# Designing an antibody against a YhcH/YjgK/YiaL family protein

The target is a YhcH/YjgK/YiaL family protein from Lentisphaera.

Target sequence: MILCTFEEIENYACLNPRFATAAKWLLDQDLDKLAFGKTIIDGDEIFAIKETLAGRKEDKANLEAHKKYIDIQICLQGRDNIRWKANSECQTVLQDYCEEKDIIFYMDKSVQSIQIYDDKAAIFFPEDAHAPLIADEELTKLVIKVLVN

Starting antibody Fv, with the heavy and light chains each numbered sequentially: VH: DVQLQESGPSLVKPSQTLSLTCSVTGDSVTSEFWSWIRKFPGNRLEYMGYVSPTGSSFYNPSLKSRISITRDTSKNQYYLDLNSVTTEDTATYYCANYELDYWGQGTLVTVSA VL: DIVLTQSPATLSVTPGNSVSLSCRASQSGIYGVHWYQQKSHESPRLLIKADKILVSGIPSRFSGSGSGTDFTLSINSVETEDFGMYFCQQEYNRLITFGGGTKLEIK

This is the structural model for those sequences.
């Protein structure tokens, strides 16, 4: 898991060259005017989803993980309190991996958390289980999906 | 255990404002997103909107010009106001949390001349 | 707006038989479908969360499945207490929508 600013995302291109493309796209956007819903950045390899979502209580937020895509999560409005746990330490499956949605859910809890807001981005790899959307307000989120190597 | 109780008039005249109260017990009105839902005589359910833990609101776009959802933290209550009602607003009104796992028992409101 | 279409509108069944209730979303990309039962003069009761997660206290004869735009609630060996209305529900971009419902009635 990486916590950084928008400008620092490209510094991690050694881990996945698509981060450079995603970072350039992100820095070129007027994010307030970006359309809600899915935006294709590079075919099936890089795309973004912009949504406004209701926040939720921690006890309603389950850890999730992905296999096909890496998440670059950004909170355009509000503050997202995201719980984190190493995927290898998750022991109890709530919902088995769904290939269509590229997601698995766990019942496991975590005390480790980060907060994203403003120009902060959180990068979650397949080994990073995370529980987003913990907030008392609506959140406007931008999630950039980046295909794994 | 969370309990929700709707209260308000059972009869409202057309063009008036329908006003309902939801009393919350077993939880704080500031701990969740709290919702209003209605069921029309044909068994059709419609989500009306919510109020957030901090007092901001979201409304179904179909109702946006007529609806207000507010709260009173000192009374542990939240409210529905629906303006300019017509007979088409006749329904059973429910309060619930946003996750829709806690519901009130519902209150029938008839809009009739 | 995402429209949920439930079919059939009415399903007549003899107790002991199994049934499947259909819910179709007008577009993909929803987070999942929840299922509710509503008996006469009662509030809706949540049965299934997120397509297939059975809520605590709900009998194991209820199950859910589905993917994409097509979702199913199954009731194995229907009991007399199961008759009533069944609704599917989804949430997208803060807006919650419900299907039109399926009435399960005795044959």
């Amino acid at each position: 898991m990486i916590l950084c600013t928008f400008e620092e995302i490209e510094n991690y291109a050694c881990l996945n060259p698509r981060f450079a493309t995603a970072a350039k796209w992100l820095l070129d956007q007027d994010l307030d005017k970006l359309a809600f819903g899915k935006t294709i950045i590079d075919g099936d390899e890089i795309f973004a989803i912009k949504e406004t979502l209701a926040g939720r209580k921690e006890d309603k937020a389950n850890l999730e993980a992905h296999k096909k895509y890496i998440d670059i999560q950004i909170c355009l409005q509000g503050r997202d309190n995201i719980r984190w746990k190493a995927n290898s330490e998750c022991q109890t499956v709530l919902q088995d991996y769904c290939e269509e949605k590229d997601i698995i859910f766990y019942m496991d809890k975590s005390v480790q958390s980060i907060q994203i807001y403003d120009d902060k981005a959180a990068i979650f790899f397949p080994e990073d289980a995370h529980a987003p959307l913990i907030a008392d307000e609506e959140l406007t989120k931008l999630v950039i999906k980046v295909l794994v190597n | 255990d969370v309990q929700l109780q709707e209260s308000g008039p059972s009869l409202v005249k057309p063009s008036q404002t329908l006003s309902l109260t939801c009393s919350v017990t077993g939880d704080s009105v500031t701990s969740e997103f709290w919702s209003w839902i209605r069921k029309f005589p044909g068994n059709r359910l419609e989500y009306m909107g919510y109020v957030s833990p901090t007092g901001s609101s979201f409304y179904n776009p179909s109702l946006k010009s007529r609806i207000s959802i507010t709260r009173d933290t000192s009374k542990n209550q939240y409210y529905l106001d629906l303006n300019s009602v017509t007979t088409e607003d006749t329904a059973t009104y429910y309060c619930a949390n946003y996750e829709l796992d806690y519901w009130g028992q519902g209150t029938l409101v008839t809009v009739s001349a | 707006d995402i429209v949920l279409t439930q079919s059939p509108a009415t399903l007549s069944v003899t107790p002991g038989n199994s049934v499947s209730l259909s819910c179709r979303a007008s577009q993909s990309g929803i987070y999942g479908v929840h299922w509710y039962q509503q008996k006469s003069h009662e509030s809706p009761r949540l049965l299934i969360k997120a397509d297939k997660i059975l809520v605590s206290g709900i009998p194991s004869r209820f199950s859910g499945s589905g993917s994409g735009t097509d979702f199913t609630l199954s009731i194995n060996s229907v009991e007399t207490e199961d008759f009533g209305m069944y609704f599917c529900q989804q949430e997208y971009n803060r807006l919650i929508t419900f299907g039109g419902g399926t009435k399960l009635e005795i044959k």

All structures and binding changes described here come from computational prediction, not from experimental observation.

## Light CDR2 and heavy CDR1

The first trial makes the replacement light Lys52Ser, for which predicted binding to the target is higher. In this CDR2 position, lysine rests against target Gln95, whereas serine forms a hydrogen bond with it. Light Ala50 also gains a backbone hydrogen bond to that glutamine, while heavy Thr54 loses contact with target Glu137. A short polar side chain probably lets the loop settle closer to the glutamine's amide. This becomes the best design so far.

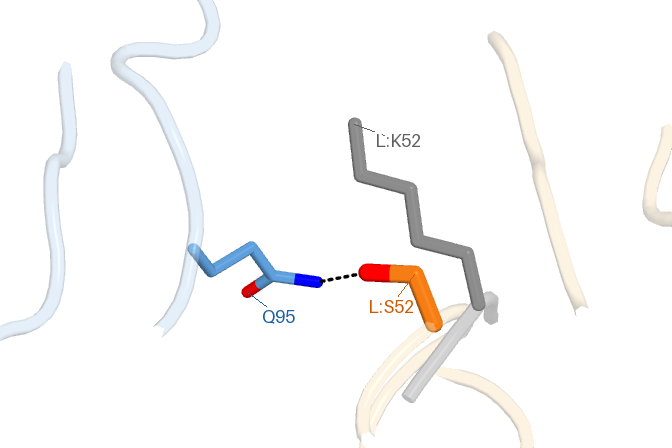
Light Lys52Ser beside target Gln95, with the old side chain in gray, the new one in orange and the target in blue. Only one of the repeated predictions is pictured each time, with dashes for its possible hydrogen bonds; the discussion ignores those that don't recur across predictions.

Heavy Ser31Arg, in CDR1, is predicted to be strongly unfavorable for binding. Serine only grazes target Lys57. Arginine packs against it but brings two positive charges together, and their repulsion probably outweighs the added contact.

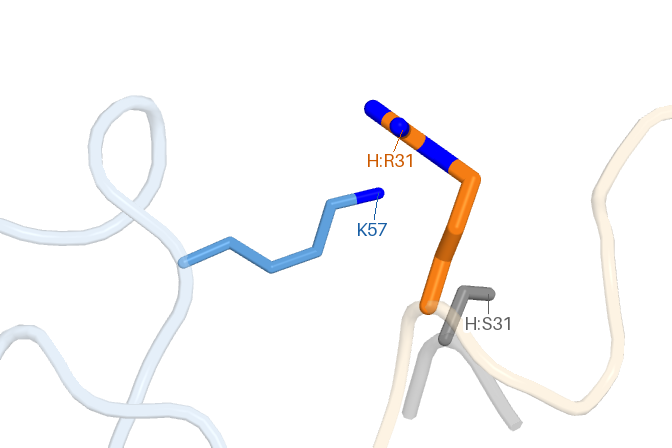
Heavy Ser31Arg beside target Lys57.

Next, heavy Phe33Glu is examined. Predicted binding is greatly diminished by it. The phenylalanine lies across target Ala54, Gly55, Asp136, Glu137 and Glu138, and with glutamate the complex cannot be modelled reliably. The likely cost is twofold: a broad ring is lost, and a negative charge arrives beside three acidic residues.

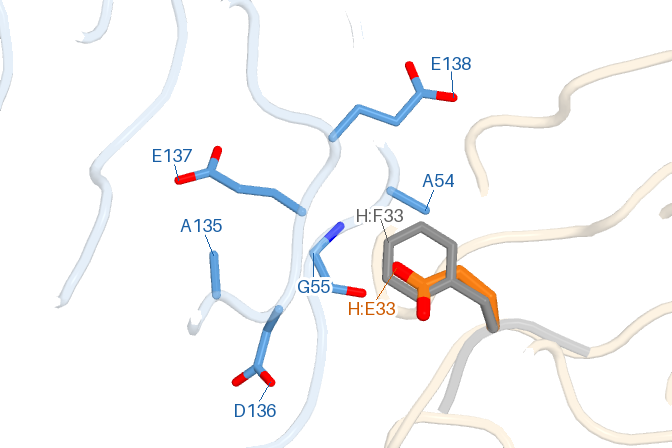
Heavy Phe33Glu overlaid on the earlier complex, with target Ala54, Gly55 and Ala135 through Glu138.

For heavy Ser31Phe together with heavy Glu32Phe, predicted binding is much lower. In the best design so far, Ser31 brushes target Lys57, while Glu32 packs against that lysine and forms a salt bridge with it. The variant has no dependable bound structure. Losing the charge pair and adding two bulky rings are both plausible causes.

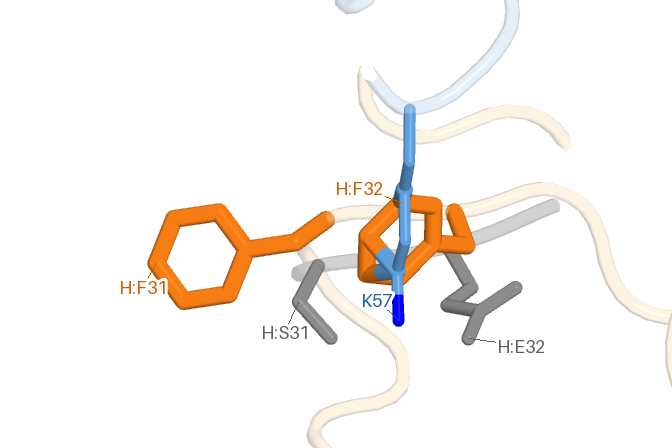
Heavy Ser31Phe and Glu32Phe near target Lys57.

## Heavy CDR3 and light CDR2

Heavy Tyr98Arg is predicted to be roughly neutral for binding. The CDR3 tyrosine packs against target Ala54, which arginine hardly reaches. Elsewhere, heavy Ser52 and Thr54 gain hydrogen bonds to target Glu137, and heavy Asp27 loses its salt bridge to target Lys57. These shifts may cancel. With no clear gain, tyrosine stays.

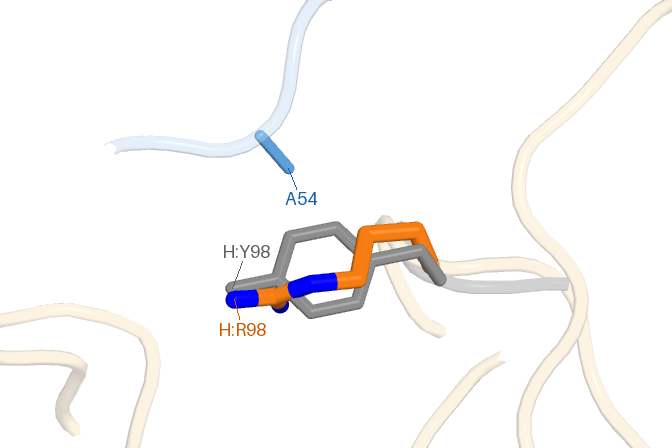
Heavy Tyr98Arg beside target Ala54.

The next trial examines light Ile53Lys, and modelled binding is sharply diminished by it. Isoleucine makes a hydrophobic contact with target Leu94, whereas the lysine variant cannot be placed on the target with confidence. A flexible, charged side chain is probably a poor partner for this nonpolar spot.

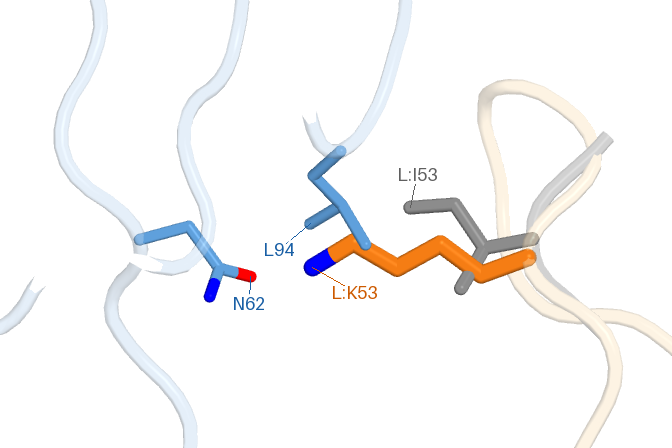
Light Ile53Lys overlaid on the earlier complex, with target Asn62 and Leu94.

For heavy Ser31Phe combined with light Ser52Phe, predicted binding is far lower. The heavy serine lies at the edge of target Lys57, and the light serine hydrogen-bonds to target Gln95. Phenylalanine's side chain cannot supply that bond and needs more room at both sites. No reliable complex emerges, so the blame cannot be assigned to either replacement.

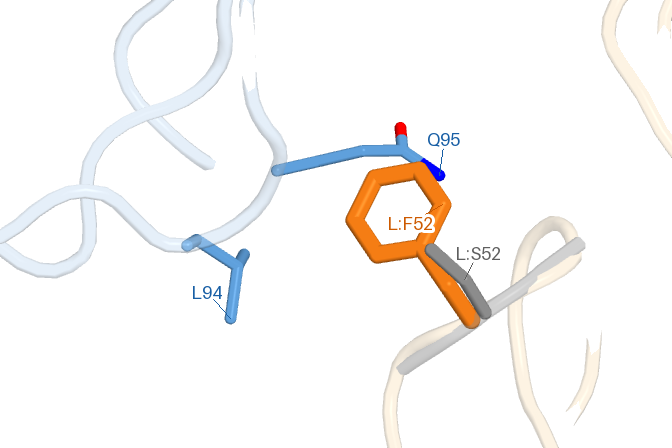
Light Ser52Phe overlaid on the earlier complex, with target Leu94 and Gln95.

## Around target Glu138

Heavy Tyr50His, in CDR2, is computed to be very unfavorable for binding. Tyrosine hydrogen-bonds to target Glu138 and packs against both that residue and target Ala54. Histidine keeps the hydrogen bond but loses the packing, and a new salt bridge from heavy Glu99 to target Lys60 does not compensate. The larger ring therefore seems to matter in its own right.

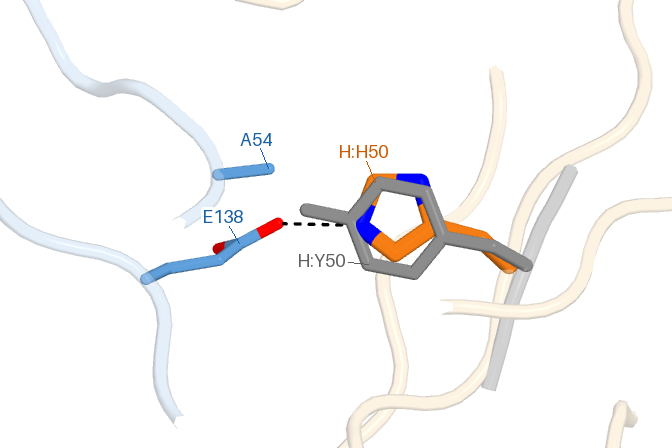
Heavy Tyr50His with target Ala54 and Glu138.

Here light Arg94Gly, in CDR3, is examined. Expected binding is severely diminished by it. Arginine lies along target Thr52 and Leu53 and ends in a salt bridge with target Glu138. Glycine has no side chain for either job and may also loosen the loop. The bound arrangement becomes uncertain.

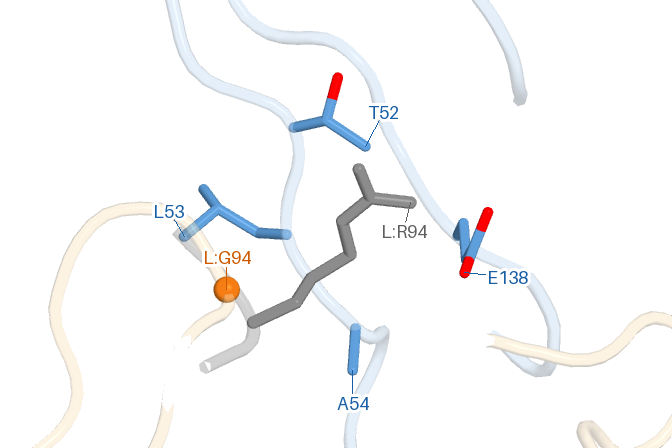
Light Arg94Gly overlaid on the earlier complex, with target Thr52, Leu53, Ala54 and Glu138.

## The CDR1 loops and their partners

For heavy Ser31Tyr with light Ala50Tyr, predicted binding is much lower. The serine only skims target Lys57, and the alanine, in CDR2, has a backbone hydrogen bond to target Gln95. The variant yields no trustworthy complex. Either ring could cause crowding, although every variant with a large residue at heavy position 31 has fared badly.

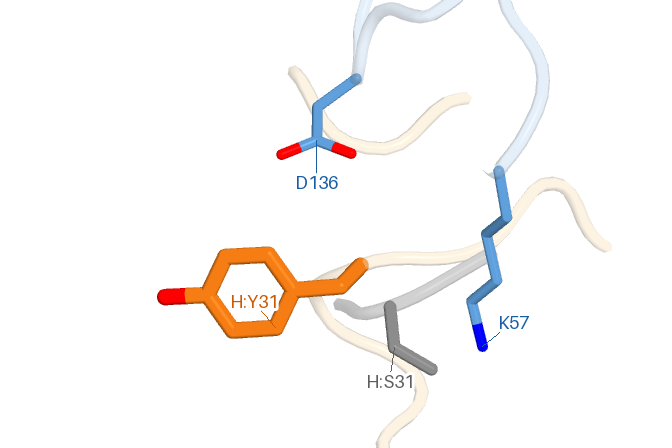
Heavy Ser31Tyr overlaid on the earlier complex, with target Lys57 and Asp136.

Light Ser52Gly is predicted to be highly unfavorable for binding. It removes the side chain that hydrogen-bonds to target Gln95, and the antibody no longer has a well-defined placement. Smallness alone thus seems not to explain serine's advantage over lysine. The hydroxyl probably matters, though glycine's flexibility may also contribute.

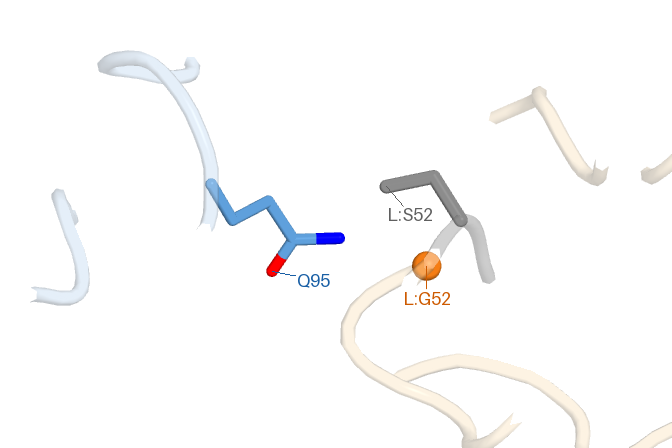
Light Ser52Gly overlaid on the earlier complex, with target Gln95.

Heavy Asp101Leu and light Tyr31Arg are examined together, and predicted binding is diminished by the pair. The CDR3 aspartate forms a salt bridge with target Lys60, whereas leucine makes no lasting contact. The CDR1 tyrosine hydrogen-bonds to target Glu51 and packs on it and target Leu53; arginine only brushes these residues and target Lys101 and Leu133. Heavy Glu99 gains a salt bridge to target Lys60, but heavy Glu32 loses its bridge to target Lys57. Either replacement could account for the decline.

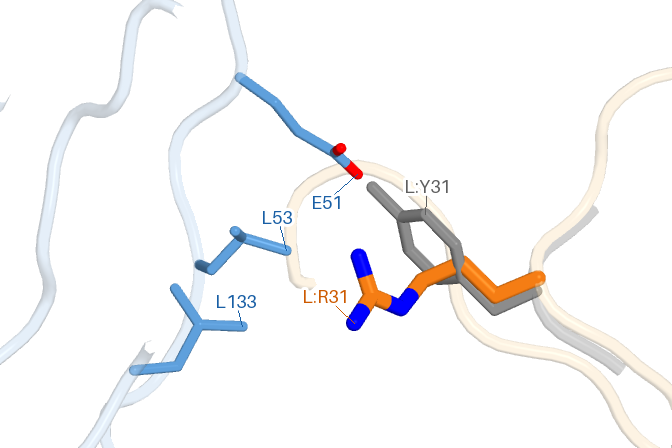
Light Tyr31Arg with target Glu51, Leu53 and Leu133.

For heavy Phe33Leu with light Ser52Asn, modelled binding is far lower. Leucine is hydrophobic but lacks the flat face that phenylalanine lays over target Ala54, Gly55 and Asp136 through Glu138. Asparagine is polar, but its greater length may not suit the bond that serine makes to target Gln95. With no reliable structure for the variant, both explanations remain tentative.

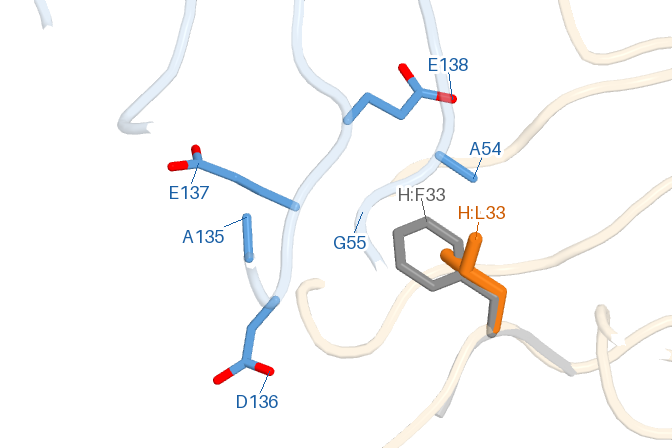
Heavy Phe33Leu overlaid on the earlier complex, with target Ala54, Gly55 and Ala135 through Glu138.

## The two CDR2 loops

Heavy Ser52Asn together with light Ala50Leu is predicted to be favorable for binding. The heavy serine has no persistent target contact, whereas asparagine reaches target Glu138 with a hydrogen bond. Leucine keeps alanine's backbone hydrogen bond to target Gln95 and adds hydrophobic packing against target Phe105. Heavy Thr54 again packs on target Glu137, while light Arg94 loses its salt bridge to target Glu138. Both new side chains add plausible contacts, so neither can take sole credit. Both are carried forward in what is now the best design so far.

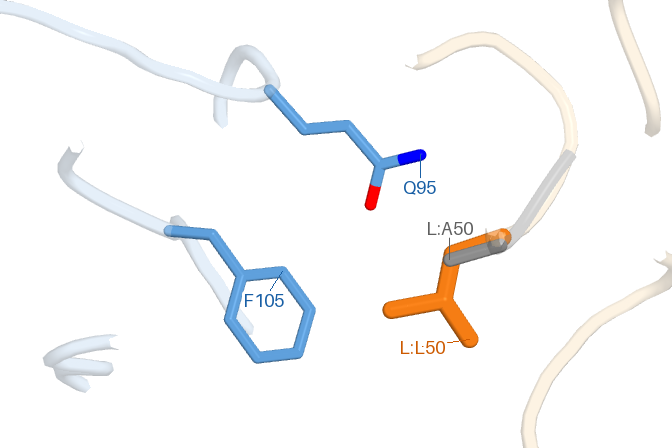
Light Ala50Leu with target Gln95 and Phe105.

## Near target Lys57 and Lys101

Here heavy Glu32Asp is examined. Predicted binding is greatly diminished by it. Glutamate packs against target Lys57 in the best design so far, and the aspartate variant gives no dependable complex. The charge is unchanged and the side chain is one methylene shorter, which suggests that reach matters here.

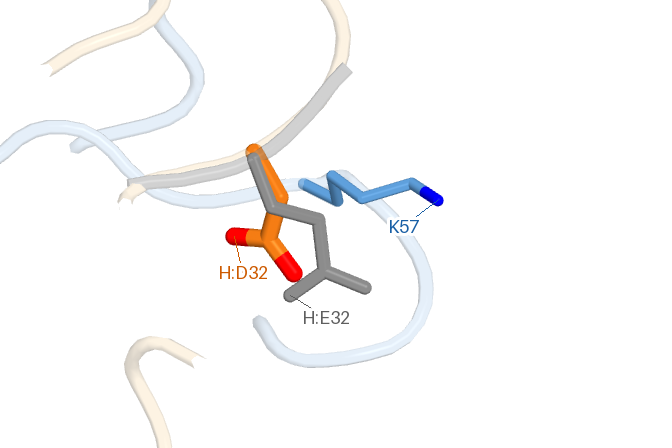
Heavy Glu32Asp overlaid on the earlier complex, with target Lys57.

For light Asp51Glu with light Tyr92Thr, predicted binding is lower. In CDR2, glutamate preserves aspartate's salt bridge to target Lys101. In CDR3, threonine loses tyrosine's slight contact with target Glu51. Light Tyr31 also loses its hydrogen bond to target Glu51 and its packing on target Leu53. New contacts, from heavy Glu99 to target Lys60 and from light Ser67 to target Glu100, do not make up the difference. Disturbing light Tyr31 may be the cost, but either replacement could cause it.

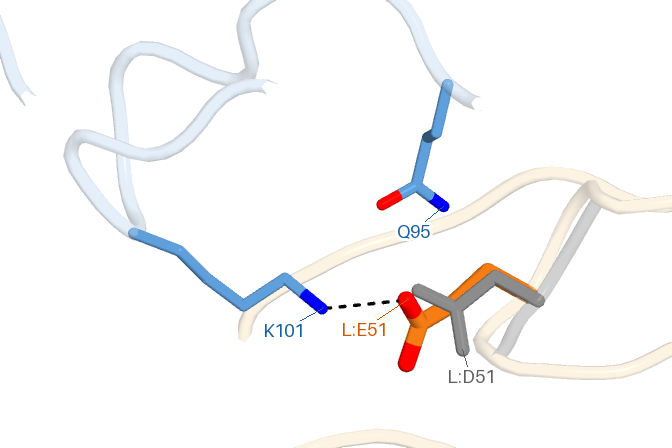
Light Asp51Glu with target Gln95 and Lys101.

## The whole interface

The best design overall carries light Lys52Ser, light Ala50Leu and heavy Ser52Asn. Its interface is modelled with confidence, and it is predicted to bind far better than the starting antibody.

Final sequence: VH: DVQLQESGPSLVKPSQTLSLTCSVTGDSVTSEFWSWIRKFPGNRLEYMGYVNPTGSSFYNPSLKSRISITRDTSKNQYYLDLNSVTTEDTATYYCANYELDYWGQGTLVTVSA VL: DIVLTQSPATLSVTPGNSVSLSCRASQSGIYGVHWYQQKSHESPRLLIKLDSILVSGIPSRFSGSGSGTDFTLSINSVETEDFGMYFCQQEYNRLITFGGGTKLEIK

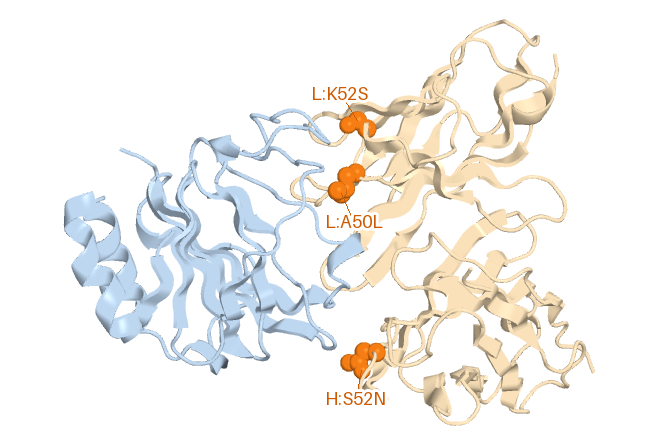
The final complex, with the target in pale blue, the antibody in pale orange and the side chains that differ from the start as orange spheres.

Around target Ala54, Gly55 and Asp136 through Glu138, the predictions favor broad aromatic side chains: phenylalanine at heavy 33 and tyrosine at heavy 50. Heavy 98 is more tolerant, accepting arginine as well as tyrosine. Light Arg94 is worth keeping for its long contact with target Thr52 and Leu53, and probably light Tyr31 for target Glu51 and Leu53.

On the light CDR2 side, the predictions favor serine at position 52 for target Gln95 and a hydrophobic isoleucine at 53 for target Leu94. Light Leu50 against target Phe105 and heavy Asn52 against target Glu138 are supported as a pair.

The target's lysines meet acidic partners in the favored design: heavy Asp27 and Glu32 at target Lys57, heavy Glu99 and Asp101 at target Lys60, and light Asp51 at target Lys101. Heavy 31 appears best left small and uncharged.

The predictions argue against positive charge beside target Lys57 or Leu94, negative charge at heavy 33, and glycine at light 52 or 94. They also warn against trimming heavy Glu32 or Tyr50, where keeping the charge or the hydrogen bond is not enough to keep predicted binding.